The binder covers a stretch of shikimate kinase from Planctomycetota where several helices and loops present small hydrophobic patches among many charged side chains. In the starting design, the binder's first helix runs across this surface, while its second helix and N-terminal tail meet a loop along one side.

Target sequence: MVITLIGYRGCGKTSVARLLAERLGWDWIDADVVIEQNAGQSIKEIFDTEGEPGFRQRERETIHQLLQQDQLILASGGGAILNEQTRTDMQASGPVVWLNAPAETLAERIEADALSQSQRPSLTGKSISAEVAEVLEQREPLYRETATVIIDAAASSPEQIARKIEQVITEQQQHKHSEQDKGNLS

Starting binder: QYLDTSGLSPAARTKYINLLDFAMERYDRLVPEDGAKLSPEELYEQMFKIAKKYQQELLEIIKADQ

In silico complex, binder last:
């Protein structure tokens, strides 16, 4: 079983993945790390030589490979769910946990770091909040469709989020066990 | 520098949003959650290169749809 974390940037996927893996006694991985390992290049180099299409193809192949693992927490990139087959593979491999937060909350977290406060050029001439909102509006239906578990990431620490995920998944496994036992007896 | 997306076709909007999201992911990778940080000057230079490239590409998507 692979538990996949999905969500937009600023939602805390990497921190939550590490903490959840620790609680479960599982391994965790950031898909970006494996993308770089498989390519023998940094993601910056992949983009510079292959562009967005090349990166997305490598992301799809890498996530497909990782979803064959067992006892793994996978932190996926925010755009990984753009690929329909990837969404299907995630759902088939185990729980898909959406770390959900409002665009304003995500933008505030992005703006709070030193990179965003004084030196971040706008990509569109709009505010960071407006840029996040535009992307999230199109991504949210895909996150919602793909997710089997939705977690409010707006007001909770990564530790609290990891604890909540563990609780929800444990309850789902206990319920699934009980249904299988009842089905077998019937 | 304001990019007006109000008139984009659904296909062009998807291409625009995917590219915008990808550009924002590149910013994110300049400051990894638990990795070493670039100097303020290096961060500015890298962000400026990213912004210049993607602002132009996003504009081309809009122009091609018109």

Nothing here is measured in a lab: every structure and every outcome is a computed prediction. Each round edits the best design so far, which I'll call the parent sequence, and is compared with it.

Round 1 tries lysine in place of Arg26, phenylalanine in place of Met47 and aspartate in place of Gln55. We'd expect binding on par with the parent sequence, which stays. On the first helix, Lys26 keeps the salt bridge to target Asp48. On the second, the new phenylalanine still lies against target Arg120 and Pro121, while Asp55 gives up a hydrogen bond to the backbone of target Ser122. That bond may be dispensable, or its loss may be offset elsewhere.

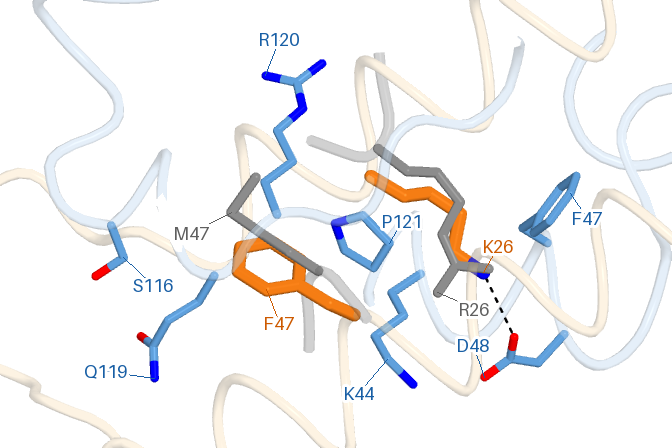
Phenylalanine in place of Met47 and lysine in place of Arg26 near target Phe47, Asp48, Arg120 and Pro121, with old side chains gray, new ones orange and target residues blue. Throughout, dashed lines are the polar contacts of just the one model drawn; some don't hold up in repeat predictions, and the text doesn't count them.

Round 2, with asparagine in place of Ile17, methionine in place of Leu20 and methionine in place of Ala51, is predicted to reduce affinity sharply, and no reliable binding arrangement emerges. In the parent sequence, Ile17 and Leu20 flank target Val135 from the first helix, and Ala51 rests on target Pro121. Putting a polar amide on that hydrophobic patch is a plausible cause, but the three edits can't be separated.

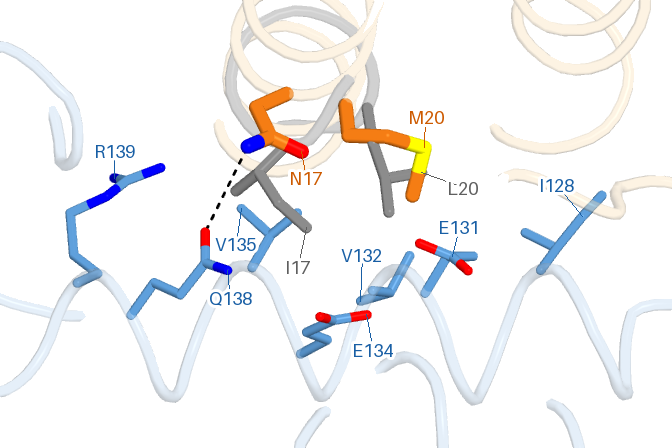
Methionine in place of Leu20 and asparagine in place of Ile17, near target Glu131, Glu134, Val135 and Gln138.

In round 3, arginine in place of Asp21 and aspartate in place of Glu33 are expected to weaken binding greatly. Again the complex is too uncertain to read. Asp21 normally pairs with target Arg139, whereas Glu33 hardly reaches the target, so I suspect repulsion between the two arginines.

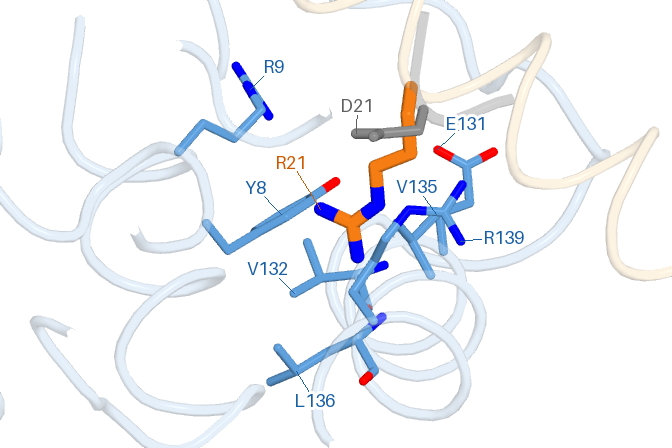
Arginine in place of Asp21, laid onto the earlier design's pose, near target Tyr8, Arg9 and Arg139.

Round 4 brings glutamine in place of Glu25, glutamate in place of Asp28 and aspartate in place of Ala36. Given these, the model expects improved binding, and all three go into the parent sequence. Position 25 trades a salt bridge with target Arg56 for packing against target Arg9 and Phe47. Glu28 keeps the salt bridge to target Arg9 with a longer reach, and position 36 has no lasting contact either way. Binder Tyr27 also settles against target Pro121. The fit may be snugger overall, though no single edit can take the credit.

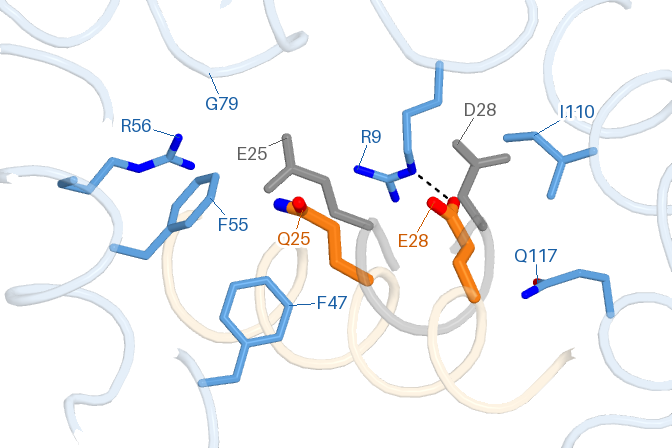
Glutamine in place of Glu25 and glutamate in place of Asp28, near target Arg9, Phe47 and Arg56.

For round 5, swapping in glutamate in place of Asp21 should leave a weaker binder, by prediction. In the current parent sequence, Asp21 hydrogen-bonds to target Tyr8 and bridges both target Arg9 and Arg139. Of those polar links, glutamate keeps only the one to Arg139. The charge is identical, so the extra methylene probably carries the carboxylate past the spot where it can serve all three partners.

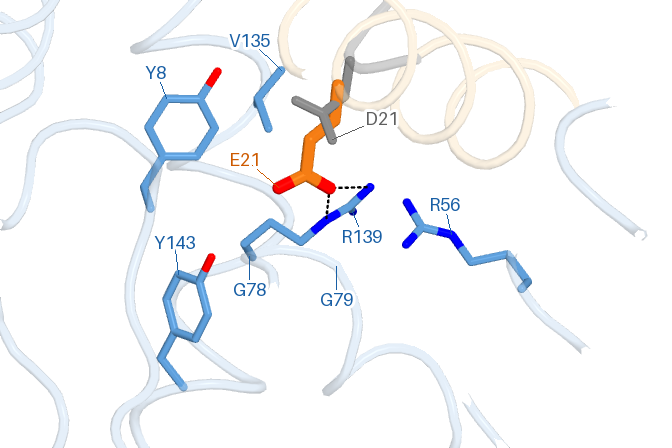
Glutamate in place of Asp21, near target Tyr8, Val135 and Arg139.

With leucine in place of Ala51 in round 6, we'd expect weaker binding than the parent sequence's. Both side chains touch target Pro121, so the added bulk finds no new partner. One turn along the second helix, binder Gln55 moves its hydrogen bond from the backbone of target Ser122 to that of Leu123 and stops packing there, which hints at crowding against the loop.

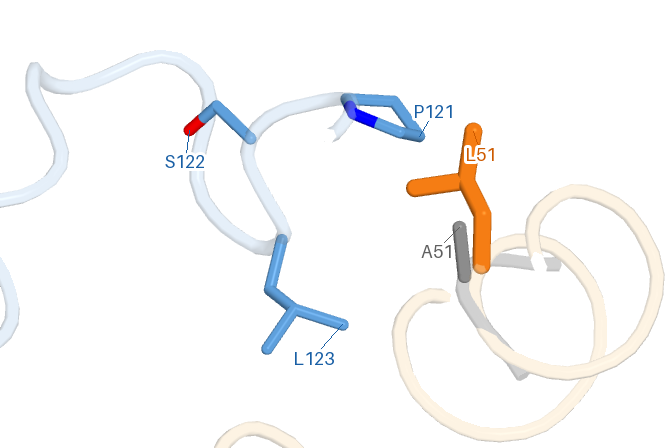
Leucine in place of Ala51, beside target Pro121, Ser122 and Leu123.

Round 7, with serine in place of Ala23 and glutamine in place of Arg29, is predicted to reduce affinity. Serine touches target Leu123 just as alanine does. Gln29 stays against target Phe47 but loses arginine's salt bridge to target Asp32 and its packing on target Ile43. The missing charge looks like the likelier cost.

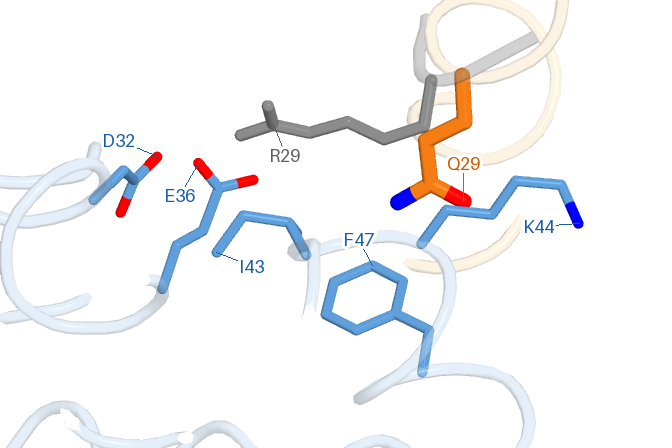
Glutamine in place of Arg29, near target Asp32, Glu36, Ile43 and Phe47.

In round 8, lysine in place of Ile17, phenylalanine in place of Tyr44 and isoleucine in place of Met47 are expected to weaken binding severely. The binder shifts, and none of the new residues holds a contact. Ile17 had lain against target Glu134, Val135 and Gln138, and Met47 against target Ser116, Arg120 and Pro121, while Tyr44 was peripheral. Both large losses involving position 17 remove its hydrophobic side chain, which is suggestive, although other edits come along each time.

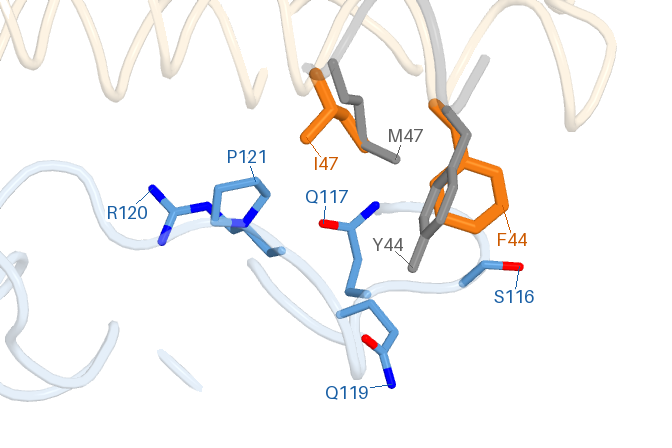
Isoleucine in place of Met47 and phenylalanine in place of Tyr44, near target Gln119, Arg120 and Pro121.

Round 9 restores aspartate in place of Glu28 and alanine in place of Asp36, and the model expects diminished binding. The salt bridge from position 28 to target Arg9 survives, but binder Gln25 no longer packs on that arginine. Position 36 still touches nothing consistently. Gln25 alone therefore doesn't seem to account for round 4's gain, and at least one of its companions contributes.

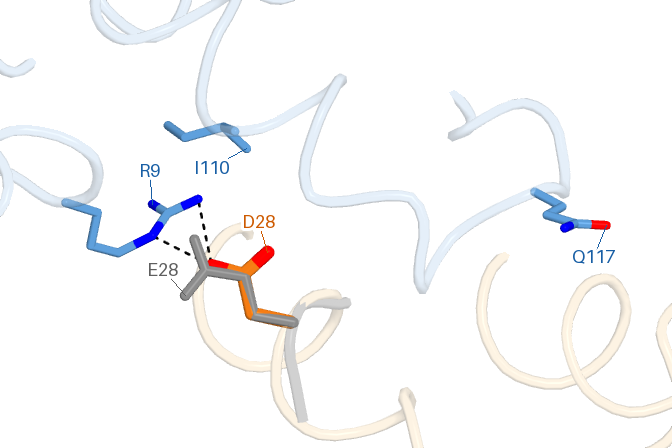
Aspartate in place of Glu28, near target Arg9, Ile110 and Gln117.

Swapping in tryptophan in place of Leu20, in round 10, gives a predicted weaker binder. Leucine nestles among target Leu123, Thr124, Glu131 and Val135. Tryptophan loses Thr124, the binder shifts, and binder Leu3 gives up its backbone hydrogen bond to that threonine. The indole is probably too large for the space.

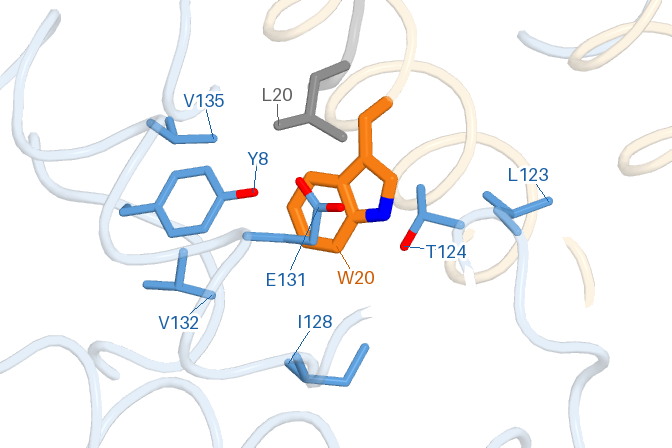
Tryptophan in place of Leu20, among target Leu123, Thr124, Glu131 and Val135.

For round 11's variant, with lysine in place of Pro32 and glutamine in place of Phe48, we'd expect stronger binding, and both edits carry forward. Direct contacts don't explain it: position 32 has no steady partner, and position 48 only grazes target Pro121 before and after. Elsewhere, binder Arg29 gains a salt bridge to target Glu36, and binder Met24 reaches target Val135. Removing a proline may let the first helix sit better, but that is an inference from a paired change.

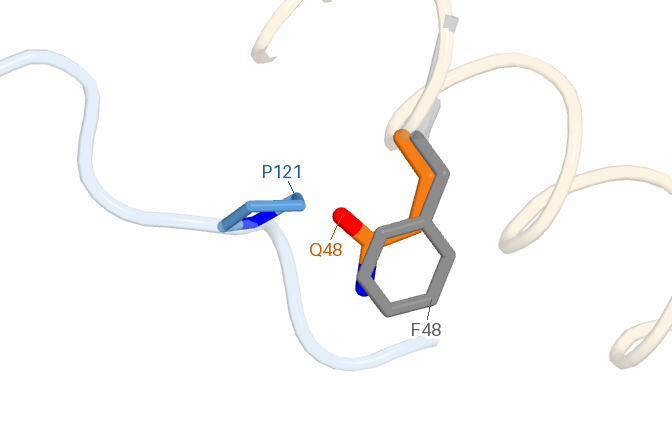
Glutamine in place of Phe48, beside target Pro121.

Round 12, with proline in place of Glu33, is predicted to reduce affinity. Although Glu33 sits near the like-charged target Glu36, it now hydrogen-bonds to target Ser42 and the backbone of target Lys44. Proline makes neither bond, and binder Arg29 loses its bridge to Glu36. Relieving the repulsion apparently doesn't repay those losses, and proline may also distort this part of the helix.

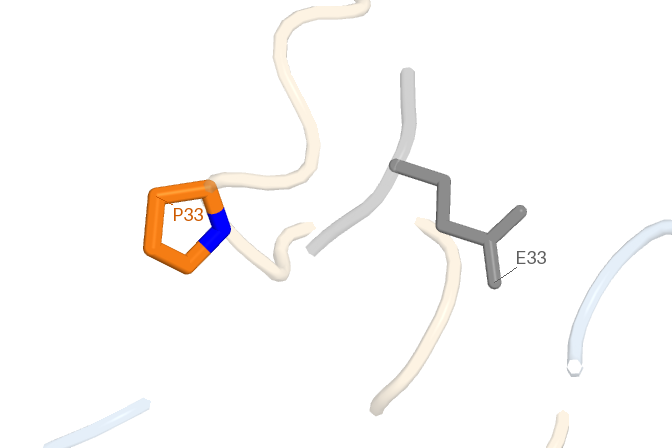
Proline in place of Glu33, with the old binder laid onto the new pose and no target residue close enough to draw.

In round 13, proline in place of Tyr16 is expected to leave binding as is, and it isn't adopted. The tyrosine only brushes target Thr124 and Glu134, so there is little to lose. Still, the contacts don't tell us why proline is tolerated within the first helix.

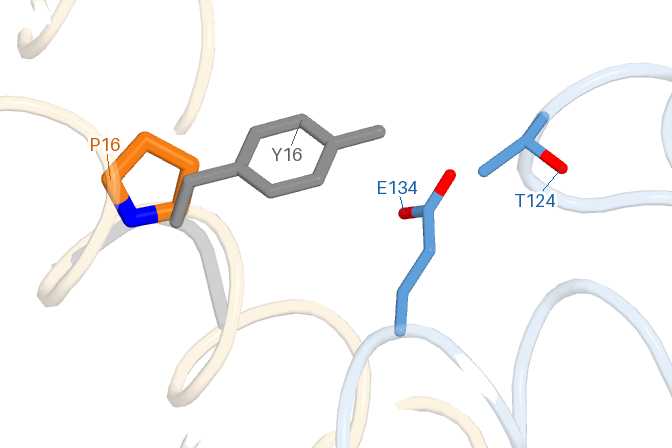
Proline in place of Tyr16, near target Thr124 and Glu134.

Given asparagine in place of Tyr44 in round 14, the model expects essentially unaltered binding, so the parent sequence stands. The ring's contact with target Pro121 disappears, while binder Glu28 picks up a salt bridge to target Arg120. Either the two changes balance or this second-helix position contributes little.

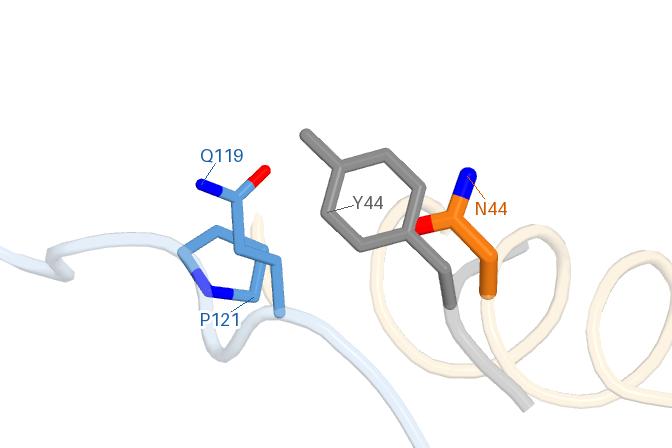
Asparagine in place of Tyr44, near target Gln119 and Pro121.

Round 15 swaps in glutamine in place of Leu20, proline in place of Ala23 and tryptophan in place of Tyr27, leaving a far weaker predicted binder with no dependable pose. All three original residues touch target Leu123, and Tyr27 also hydrogen-bonds to the backbone of target Pro121. Added polarity, a mid-helix proline and a bulkier ring could each upset that cluster.

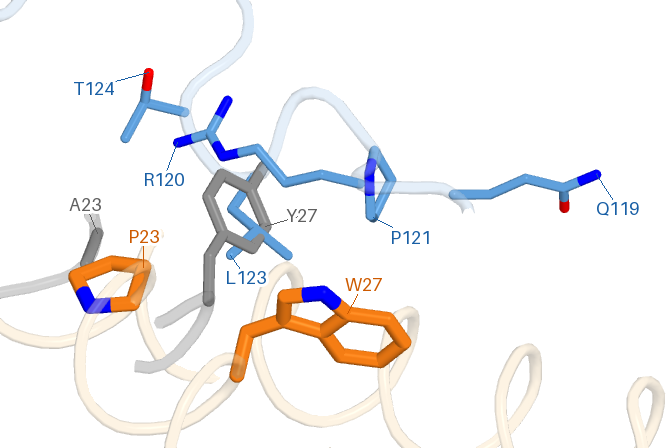
Tryptophan in place of Tyr27 and proline in place of Ala23, near target Arg120, Pro121 and Leu123.

With serine in place of Ala23 on its own, in round 16, we'd expect stronger binding, and this becomes the parent sequence. Serine touches target Leu123 as alanine does, with no new hydrogen bond to the target. In the tail, binder Tyr2 moves onto target Ser122, Leu123 and Thr124, but the same move accompanies the neutral round 13 and the weaker round 10, so the gain remains unexplained. It does point to Gln29 as the liability in round 7, albeit on an earlier background.

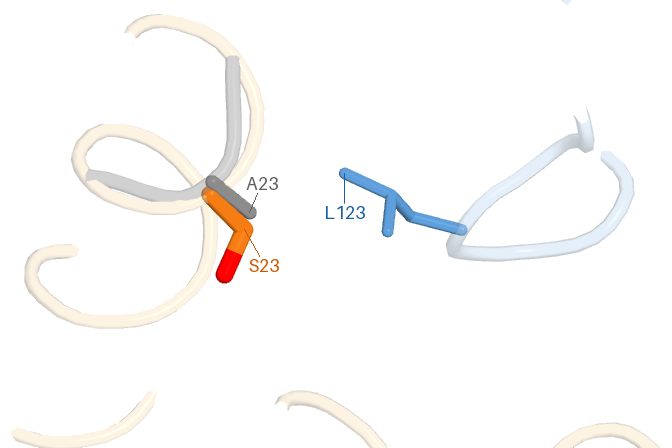
Serine in place of Ala23, beside target Leu123.

Round 17, with leucine in place of Arg13 and phenylalanine in place of Tyr44, is predicted to reduce affinity. Position 13 exchanges a salt bridge with target Glu134 for packing on target Gln138. Phe44 keeps target Pro121 but loses target Gln119. Since position 44 accepts asparagine in round 14, I lean toward the lost salt bridge as the cause.

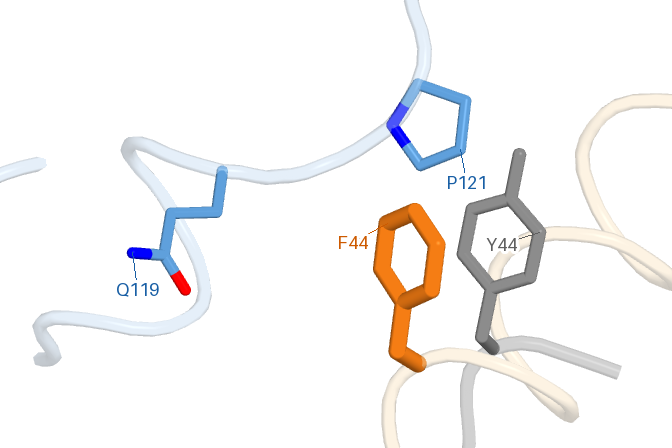
Phenylalanine in place of Tyr44, near target Gln119 and Pro121.

In round 18, tyrosine in place of Phe22, tryptophan in place of Arg29 and leucine in place of Met47 are expected to weaken binding greatly. Tyr22 keeps target Phe47 but loses target Gly51 and Glu52. Trp29 preserves arginine's packing yet cannot form its salt bridges to target Asp32 and Glu36. Leu47 leaves target Arg120 for target Leu115 and Gln119. The lost charge echoes round 7, though all three edits may contribute.

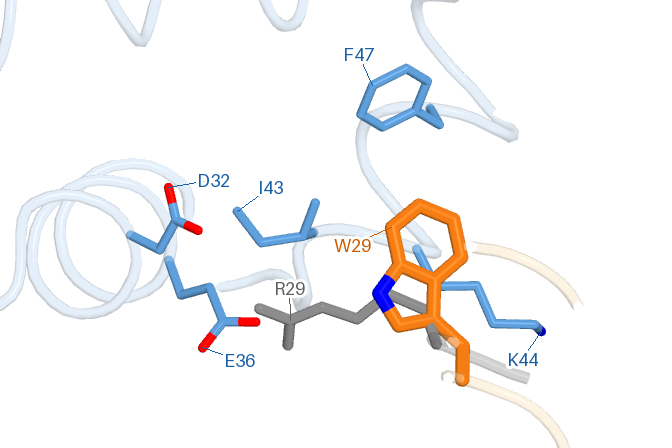
Tryptophan in place of Arg29, near target Asp32, Glu36, Ile43, Lys44 and Phe47.

The best design overall is the one from round 16, carrying Ser23, Gln25, Glu28, Lys32, Asp36 and Gln48. It is predicted to bind far better than the starting design, with a confidently modelled interface.

Final binder: QYLDTSGLSPAARTKYINLLDFSMQRYERLVKEDGDKLSPEELYEQMQKIAKKYQQELLEIIKADQ

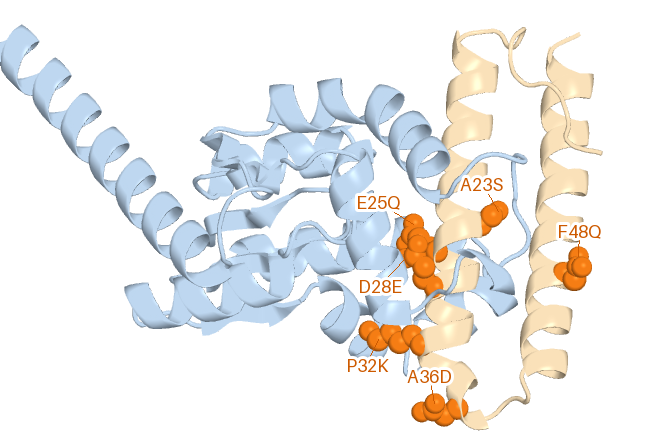
The final complex, with the target pale blue, the binder pale orange and the side chains that differ from the start as orange spheres.

For this target, the predictions favor an interface carried mainly by the first helix. Keep medium-sized hydrophobic side chains at binder positions 17 and 20 around target Val135, with Phe22 against target Phe47. Facing the loop that holds target Pro121 and Leu123, they favor small residues at binder 23 (serine over alanine) and 51, alongside Tyr27 and Met47, although those last two are only ever changed together with other residues.

The predictions also favor matching charge and reach: a short aspartate at binder 21 for target Tyr8, Arg9 and Arg139, an acid at 28 for target Arg9, arginine at 29 for target Asp32 and Glu36, a positive residue at 26 for target Asp48, and probably Arg13 for target Glu134. Binder Glu33 is worth keeping for its hydrogen bonds, while positions 16 and 44 look forgiving. Avoid extra bulk at 20 or 51, a longer or positive side chain at 21, an uncharged residue at 29 and proline at 33, and be wary of polar replacements at 17.